The target was Peptidase M15 from Bacteroidota, possibly just one domain of it.

Target sequence: MNMHLSTLQMLQQARTIAGIPFKINSGYRTKAHNAKVGGVKNSSHTRGYAIDIATTTATQPKIIAALRSAGFRRIGIYKSFVHADNDPSLPTPATWYY

Starting minibinder: MSRTERTAIAAISENAGLLDELEQSPGSEETRRKHRATMRAIRIAARILRAQGNEEGYRRVKESLQAENGMNIDVELAAADD

Backbone model:
């Protein structure tokens, strides 16, 4: 079992819009793997809706814009990566940053 | 493994849960504070290892952070304002 098709389609669309390579740090996690890396129960990654994409200061604005244009409405902005999900069980829209 | 490296590994483990908590409750000030403190500890440890010339320790911290948190320590250090 992998990510939801709609999430993969949105990711592919975001890659096309951005026109730059995406390095995926994390996508679907099994429940066992999620526990091993210290994730919370029922993370959007275990439900197959979430993607963490590696970014630099230079690439991040374009990647964020592409993710939003592709339809991701939940965006977590960190210094070296961006989290995006379209998990229907979580509050939407949401943007957070650190 | 040095004490500095062990400190970083422990902080990285704690940070994994904090990242997922932020996903669930982005407005949680307590979780934000813990995440900031945890990231500061990781950055400090990485700087100490580099200053000591401990390349293997730095590499192990970099690999652990990438694997457990999906973060690049070199980018984190360059972007930090501390």
């Amino acid at each position: 079992m992998n990510m939801h098709l709609s999430t993969l389609q949105m990711l592919q669309q975001a890659r096309t819009i951005a026109g730059i390579p995406f390095k995926i740090n994390s996508g679907y996690r099994t429940k066992a793997h999620n526990a091993k890396v210290g994730g919370v129960k029922n993370s959007s990654h275990t439900r197959g809706y979430a993607i963490d994409i590696a970014t630099t200061t230079a690439t991040q604005p374009k990647i964020i814009a592409a993710l939003r244009s592709a339809g991701f409405r939940r965006i977590g902005i960190y210094k070296s990566f961006v989290h995006a999900d379209n998990d229907p069980s979580l509050p939407t829209p949401a943007t957070w940053y650190y | 493994m040095s004490r500095t490296e062990r400190t970083a590994i422990a902080a990285i483990s704690e940070n994994a849960g904090l990242l997922d908590e932020l996903e669930q409750s982005p407005g949680s000030e307590e979780t934000r504070r813990k995440h900031r403190a945890t990231m500061r500890a990781i950055r400090i440890a990485a700087r100490i290892l580099r200053a000591q010339g401990n390349e293997e320790g730095y590499r192990r911290v970099k690999e652990s952070l990438q694997a457990e948190n999906g973060m690049n320590i070199d980018v984190e250090l360059a972007a930090a304002d501390d």

Every structure and binding outcome here was predicted by computer, and none was measured.

The first step assessed Thr4Ile/Gly17Asp, and the binder was predicted to far outperform the starting design. Gly17 had made a backbone hydrogen bond with target Gly38, whereas Asp17 formed a salt bridge with target Lys41. Binder Asp20 lost its contacts with target Gly39 and Val40. Position 4 had no steady contact either way, so the new charge pair was the likelier cause. Both edits entered the baseline.

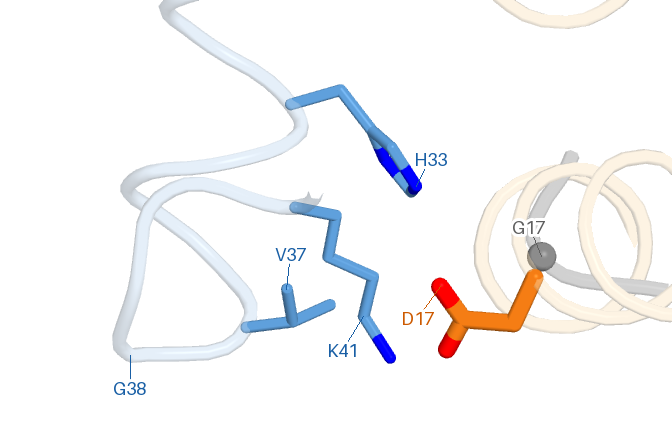
Gly17Asp near target Gly38 and Lys41, with the old side chain gray, the new one orange and target residues blue. Only one of the repeated predictions is pictured each time, with dashes for its possible hydrogen bonds; the discussion ignores those that don't recur across predictions.

The predicted outcome for Gln24Tyr/Pro26Trp, relative to that baseline, was a large loss. Gln24 had only grazed target Asn42, Leu90 and Pro91, while loop residue Pro26 had rested on target Trp96. The variant could not be placed reliably. Added bulk or the loss of proline's rigidity may have been responsible.

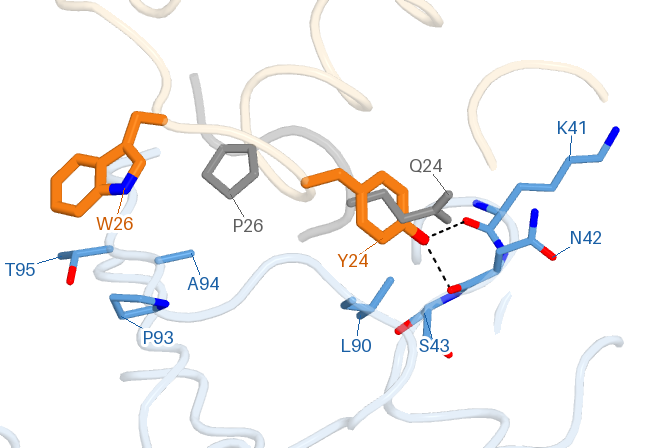
Gln24Tyr/Pro26Trp near target Asn42, Leu90 and Pro93.

Predicted affinity after Gln24Glu/Asn69Thr/Asn72Asp stood below the baseline's. Glu24 gained a salt bridge with target Arg47, and position 69 remained marginal. However, Asp72 lacked the backbone hydrogen bond that Asn72 had made to target Ser80. Binder Gln66 also lost its bond to target Asn25, and binder Glu76 its packing on Ser80. These losses apparently outweighed the new charge pair.

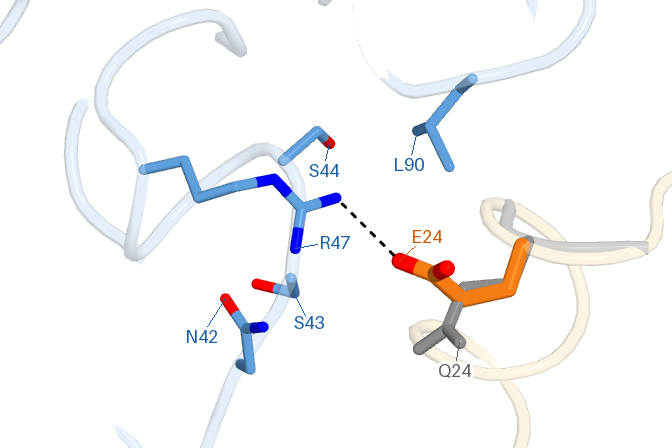
Gln24Glu near target Arg47 and Leu90.

With Leu22Met/Glu23Thr, computed binding went down sharply, and no dependable pose emerged. Leu22 had lain against target Tyr78. Glu23, also in helix 1, had paired with target Arg29, hydrogen-bonded to Ser44, His45, His83 and Arg74, and packed on His83 and Trp96. Threonine, short and neutral, probably could not sustain that network.

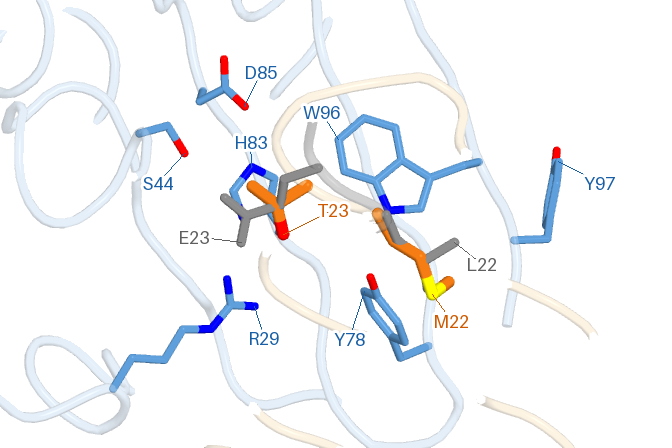
Leu22Met/Glu23Thr overlaid on the earlier pose, near target Arg29, Tyr78 and His83.

The model said Glu23Tyr/Gln24Met greatly weakened the interface. Again the binding mode was uncertain. Tyrosine had ample reach but no negative charge to offer target Arg29. Since Gln24 had made so little contact, losing Glu23 was the more plausible cause.

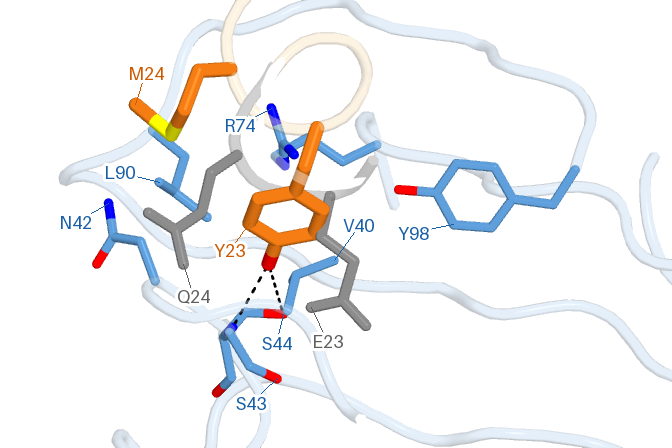
Glu23Tyr/Gln24Met near target Ser44, Arg74 and Leu90.

When Glu68Ala/Ala79Tyr was assessed, the binder fell far short of the baseline in predicted binding. Glu68 in helix 3 had brushed target Tyr28, and Ala79 in helix 4 had sat against target Lys79. A tyrosine may not have fitted there, or the lost charge may have mattered. Without a trustworthy pose, the cause stayed open.

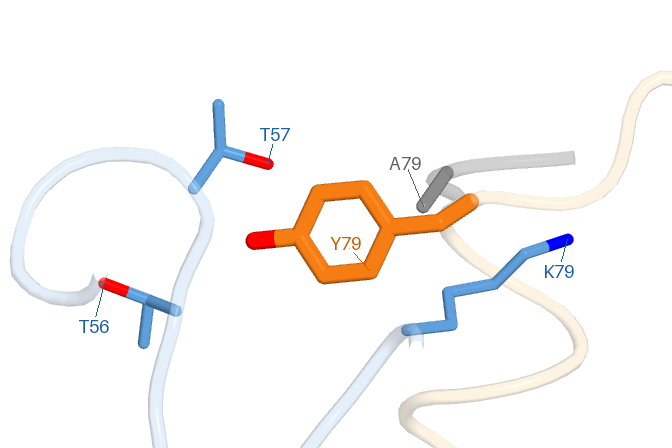
Ala79Tyr near target Thr56 and Lys79.

For Leu22His/Gln66Phe/Gly70His, the computed outcome was a gain. Position 22 moved from target Tyr78 to Trp96, and Phe66 packed on target Asn25 where glutamine had hydrogen-bonded. Loop residue His70 kept glycine's backbone bond to Asn25, added packing on target Asn25, Arg29 and Asp52, and hydrogen-bonded to Asp52. A polar ring plausibly suited this charged patch, though no edit was tested alone.

Elsewhere, binder Asp17 paired with target Lys31 and binder Ala67 bonded to target Thr30, while binder Glu23 lost its bond to target Ser44. All three edits were carried forward.

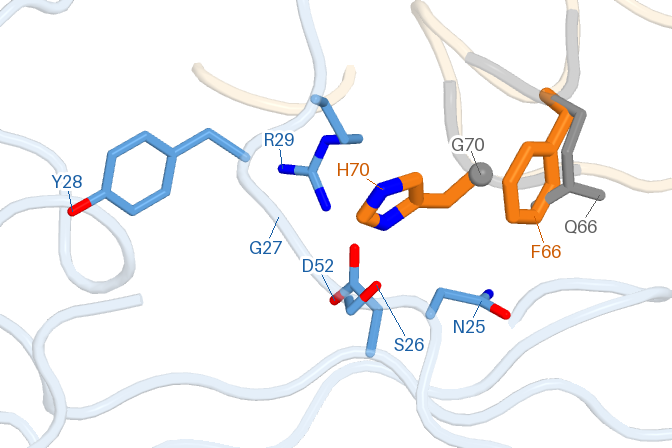
Gln66Phe/Gly70His near target Asn25, Arg29 and Asp52.

After Arg32Val/His70Leu, modelled affinity lay far below the baseline's, with no credible placement. Arg32 in helix 2 had bonded to the backbone of target Tyr97 and packed on Tyr98. His70 had bonded to target Asp52. Neither replacement side chain could hydrogen-bond, so either edit could have contributed.

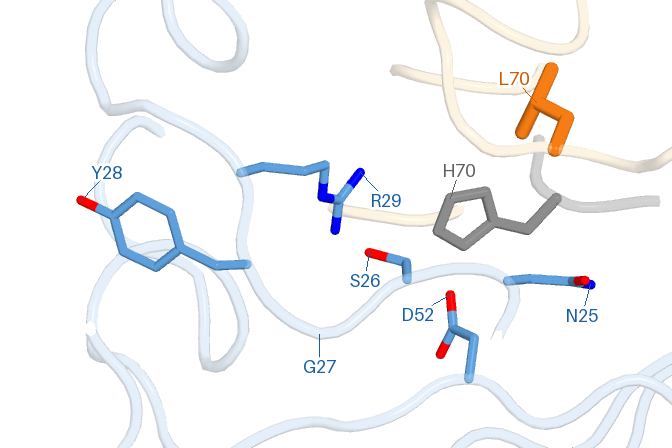
His70Leu near target Asn25, Arg29 and Asp52.

On His35Ala/Asn69Ser, predicted binding went up. His35 in helix 2 had touched target Tyr78 and Tyr98, and alanine kept only Tyr98. Position 69 still just skimmed target Arg29 and Phe81. Meanwhile, binder Asn15 gained hydrogen bonds and packing with Tyr98, suggesting that the smaller residue at 35 let this tyrosine settle against helix 1. Binder Pro26, Arg32 and Glu68 each gave up some contact. This variant became the baseline.

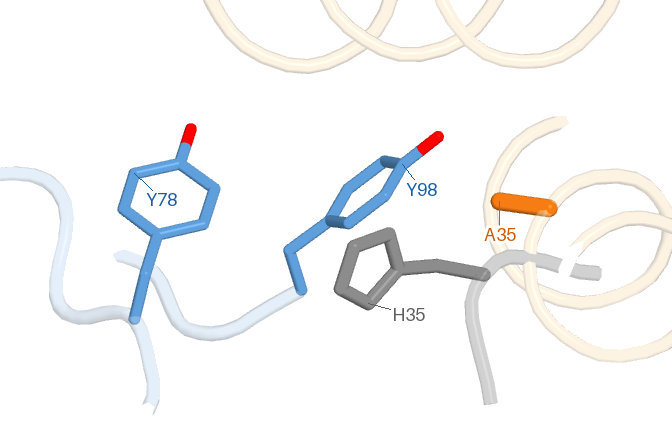
His35Ala near target Tyr78 and Tyr98.

According to the model, Gln24Glu/Ser69Thr strengthened the interface. Glu24 exchanged a hydrogen bond to the backbone of target Asn42 for a salt bridge with Arg47, still packing on Leu90. Thr69 stayed peripheral, and binder Ala67 lost part of its bonding to target Thr30. Glu24 and Thr69 had appeared earlier in a losing step, which cast suspicion on their companion Asn72Asp, although the baseline had also changed since. Both edits were kept.

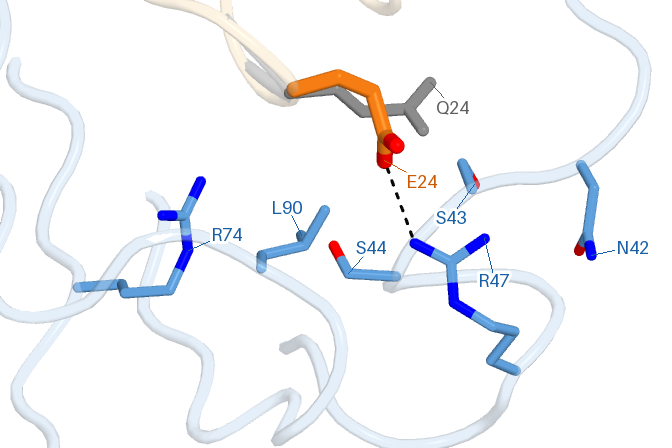
Gln24Glu near target Asn42, Arg47 and Leu90.

Assessed next, Ala67Tyr/Thr69Trp was predicted to underperform the baseline badly, and its position on the target was unresolved. Ala67 had made a backbone-to-backbone bond with target Thr30, while Thr69 had lightly touched Arg29 and Phe81. Large rings on helix 3 may have prevented that close approach.

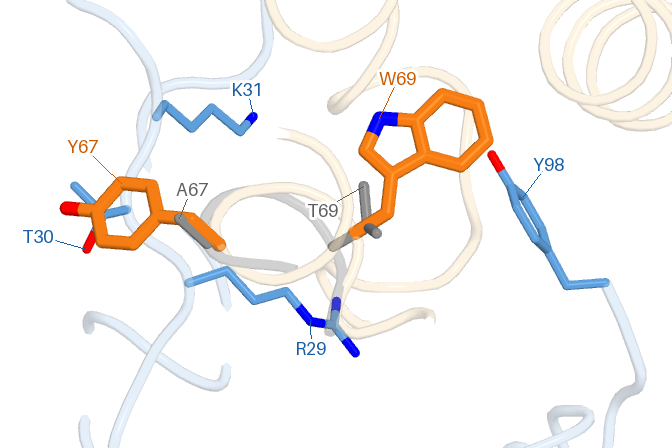
Ala67Tyr/Thr69Trp overlaid on the earlier pose, near target Arg29, Thr30 and Lys31.

The modelled result for Ser13His/Leu18Glu/Val75Thr was a loss against the baseline. His13 gained packing and a hydrogen bond with target His33, where serine had no steady contact. Position 18 still grazed target Tyr98, and position 75 still lay on target Lys79 and Ser80. Binder Glu76 gained packing on Lys79, but binder Asn15 stopped packing on Tyr98 and binder Glu68 on target Lys31. These mixed changes did not clearly explain the result.

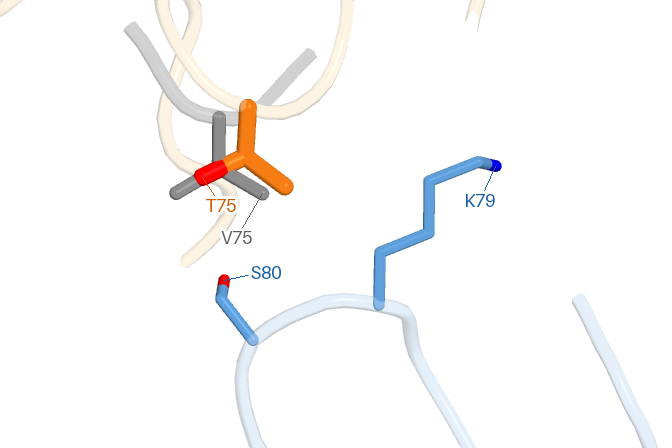
Val75Thr near target Lys79 and Ser80.

Expected affinity after Asp17Trp/Glu68Trp stood well under the baseline's, and no convincing complex formed. Asp17 had made a salt bridge with target Lys31, and Glu68 had packed against the same lysine. Replacing both acids with bulky neutral rings probably spoiled the charge match.

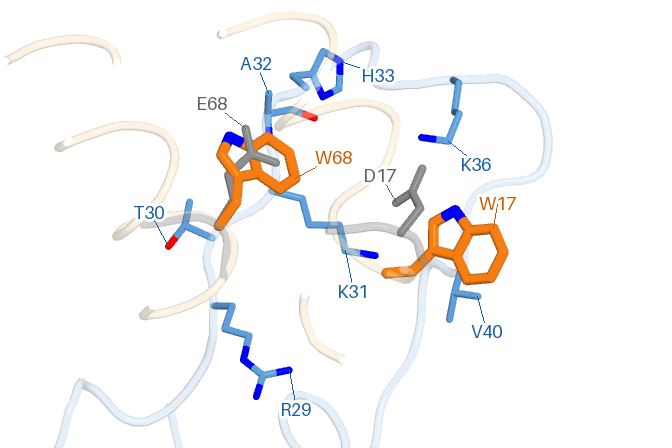
Asp17Trp/Glu68Trp overlaid on the earlier pose, near target Lys31 and Ala32.

With Asn15Phe/Thr69Asp, predicted binding dropped steeply. Phe15 still packed on target Tyr98 but lost asparagine's hydrogen bonds, and Asp69 only brushed target Phe81. Binder Leu19 lost its contacts with Tyr98 and target Arg29. Binder Glu23 and Arg32 regained bonds to target Ser44 and Tyr97, respectively, but Glu23 also came near the like-charged target Asp85. Packing alone seemed a poor substitute for the polar hold on Tyr98.

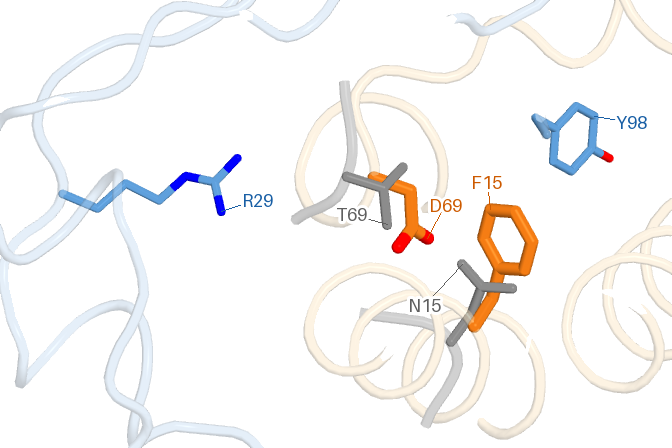
Asn15Phe/Thr69Asp near target Arg29 and Tyr98.

The model indicated that Glu23Ser/Glu76Met severely weakened the interface, leaving no reliable pose. Glu23 had paired with target Arg29 and bonded to Arg74, Tyr78 and His83, while Glu76 in helix 4 had paired with target Lys79. Neutral replacements could preserve neither salt bridge.

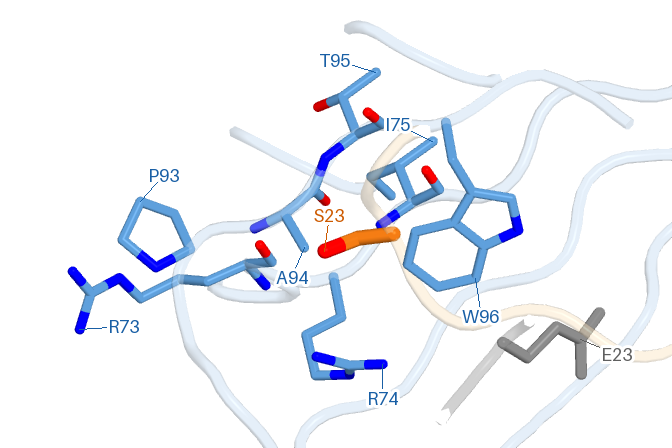
Glu23Ser overlaid on the earlier pose, near target Arg74 and Trp96.

On assessment, Asn15Pro/Asp17Glu/Leu18Ile trailed the baseline by a wide predicted margin and could not be placed with confidence. Asn15 had bonded to target Tyr98, Leu18 had skimmed it, and Asp17 had paired with target Lys31. The edits at 17 and 18 were conservative. Proline was the likeliest cause, since it removed the side-chain amide and could have distorted helix 1.

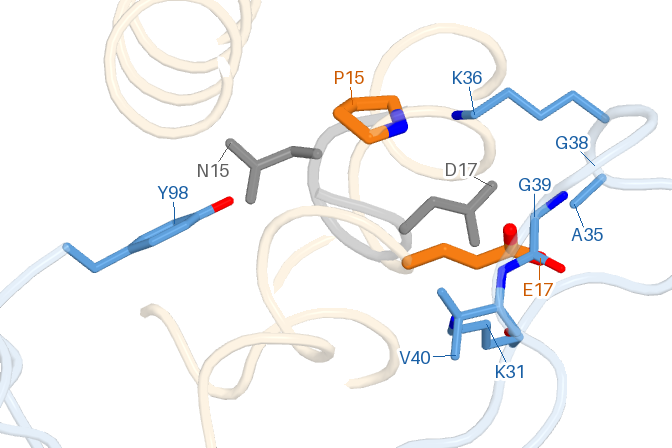
Asn15Pro/Asp17Glu overlaid on the earlier pose, near target Lys31 and Tyr98.

Asp20Ala/His22Leu/Glu23Arg came out as a large computed loss, with an uncertain binding mode. Asp20 had bridged target Arg29 and Lys31. His22 had packed on target Trp96 and Tyr98 and bonded to the Tyr97 backbone. Removing Asp20 while reversing the charge at 23 probably turned attraction to Arg29 into repulsion.

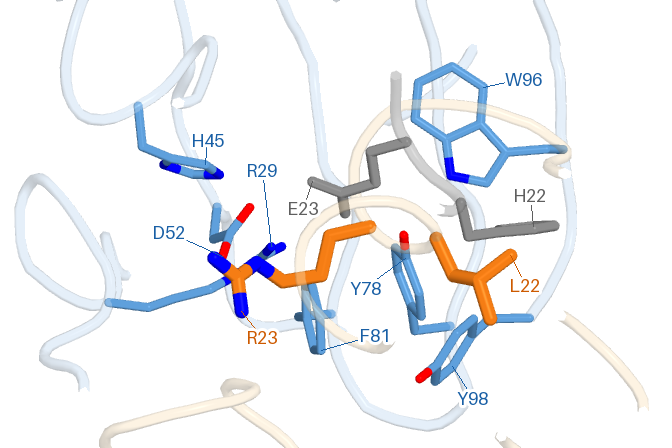
His22Leu/Glu23Arg overlaid on the earlier pose, near target Arg29, Trp96 and Tyr98.

Following Ala16Ser/Glu68Leu, predicted affinity sat far beneath the baseline's. Both original residues had packed on target Lys31, and the variant had no dependable pose to inspect. Every step that removed Glu68 had fared poorly, hinting that its charge mattered, but each had included another edit.

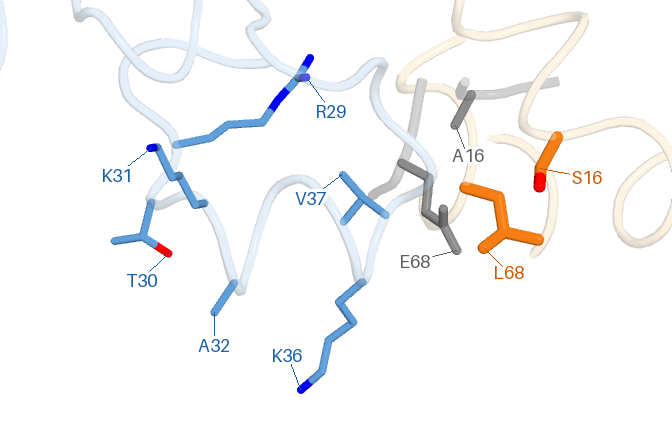
Ala16Ser/Glu68Leu near target Lys31 and Ala32.

For Glu24Val/Glu76Tyr, modelled binding went down substantially. Val24 still packed on target Leu90 and Tyr76 lay against target Lys79, but the salt bridges to Arg47 and Lys79 were gone. New contacts from binder Arg32 to target Tyr97 and from binder Asn72 to target Ser80 did not compensate, suggesting that charge mattered more than packing at these sites.

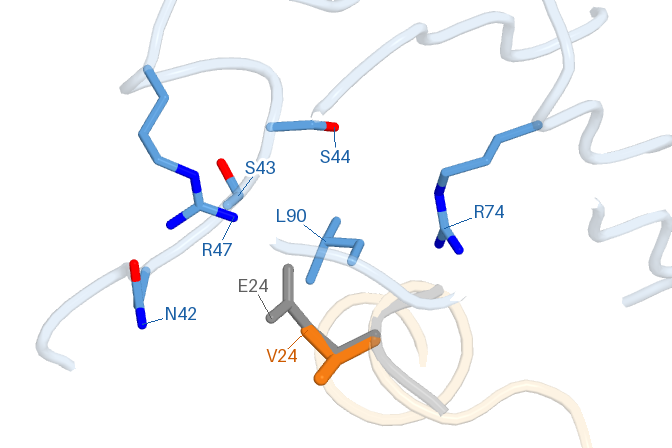
Glu24Val near target Arg47 and Leu90.

The best design overall was the baseline reached with Gln24Glu/Ser69Thr. Relative to the start, it carried Thr4Ile/Gly17Asp/Leu22His/Gln24Glu/His35Ala/Gln66Phe/Asn69Thr/Gly70His. It was predicted to bind far better, with a confidently modelled interface.

Final sequence: MSRIERTAIAAISENADLLDEHEESPGSEETRRKARATMRAIRIAARILRAQGNEEGYRRVKESLFAETHMNIDVELAAADD

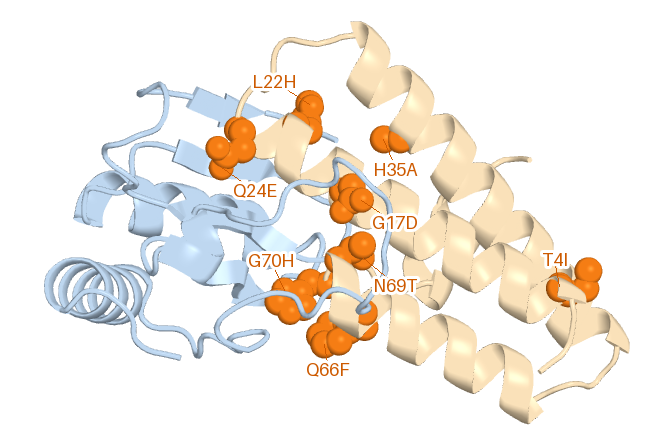
The final complex, with the target pale blue, the binder pale orange and side chains that differ from the start as orange spheres.

Although edits were always tested in groups, the predictions consistently favored acidic binder residues facing the target's basic ones. Helix 1 carried much of the interface, with Asp17 facing target Lys31, Asp20 facing Arg29 and Lys31, Glu23 facing Arg29, and Glu24 facing Arg47. Glu23 also bonded into the target's Arg74, Tyr78 and His83 cluster, and every variant lacking it suffered a large predicted loss. In helix 4, the favored partner for target Lys79 was Glu76.

Around target Trp96 and Tyr98, the predictions favored polar Asn15 and His22, hydrophobic Leu19 and Met71, Pro26 in the loop, and a small Ala35. They also favored Phe66 against target Asn25, a hydrogen-bonding His70 at target Asp52, and compact residues at binder positions 16, 67, 69 and 79. They argued against neutralizing or reversing the interface acids, including Glu68, against proline at 15, and against large aromatics at 17, 24, 26, 67 to 69, 76 and 79.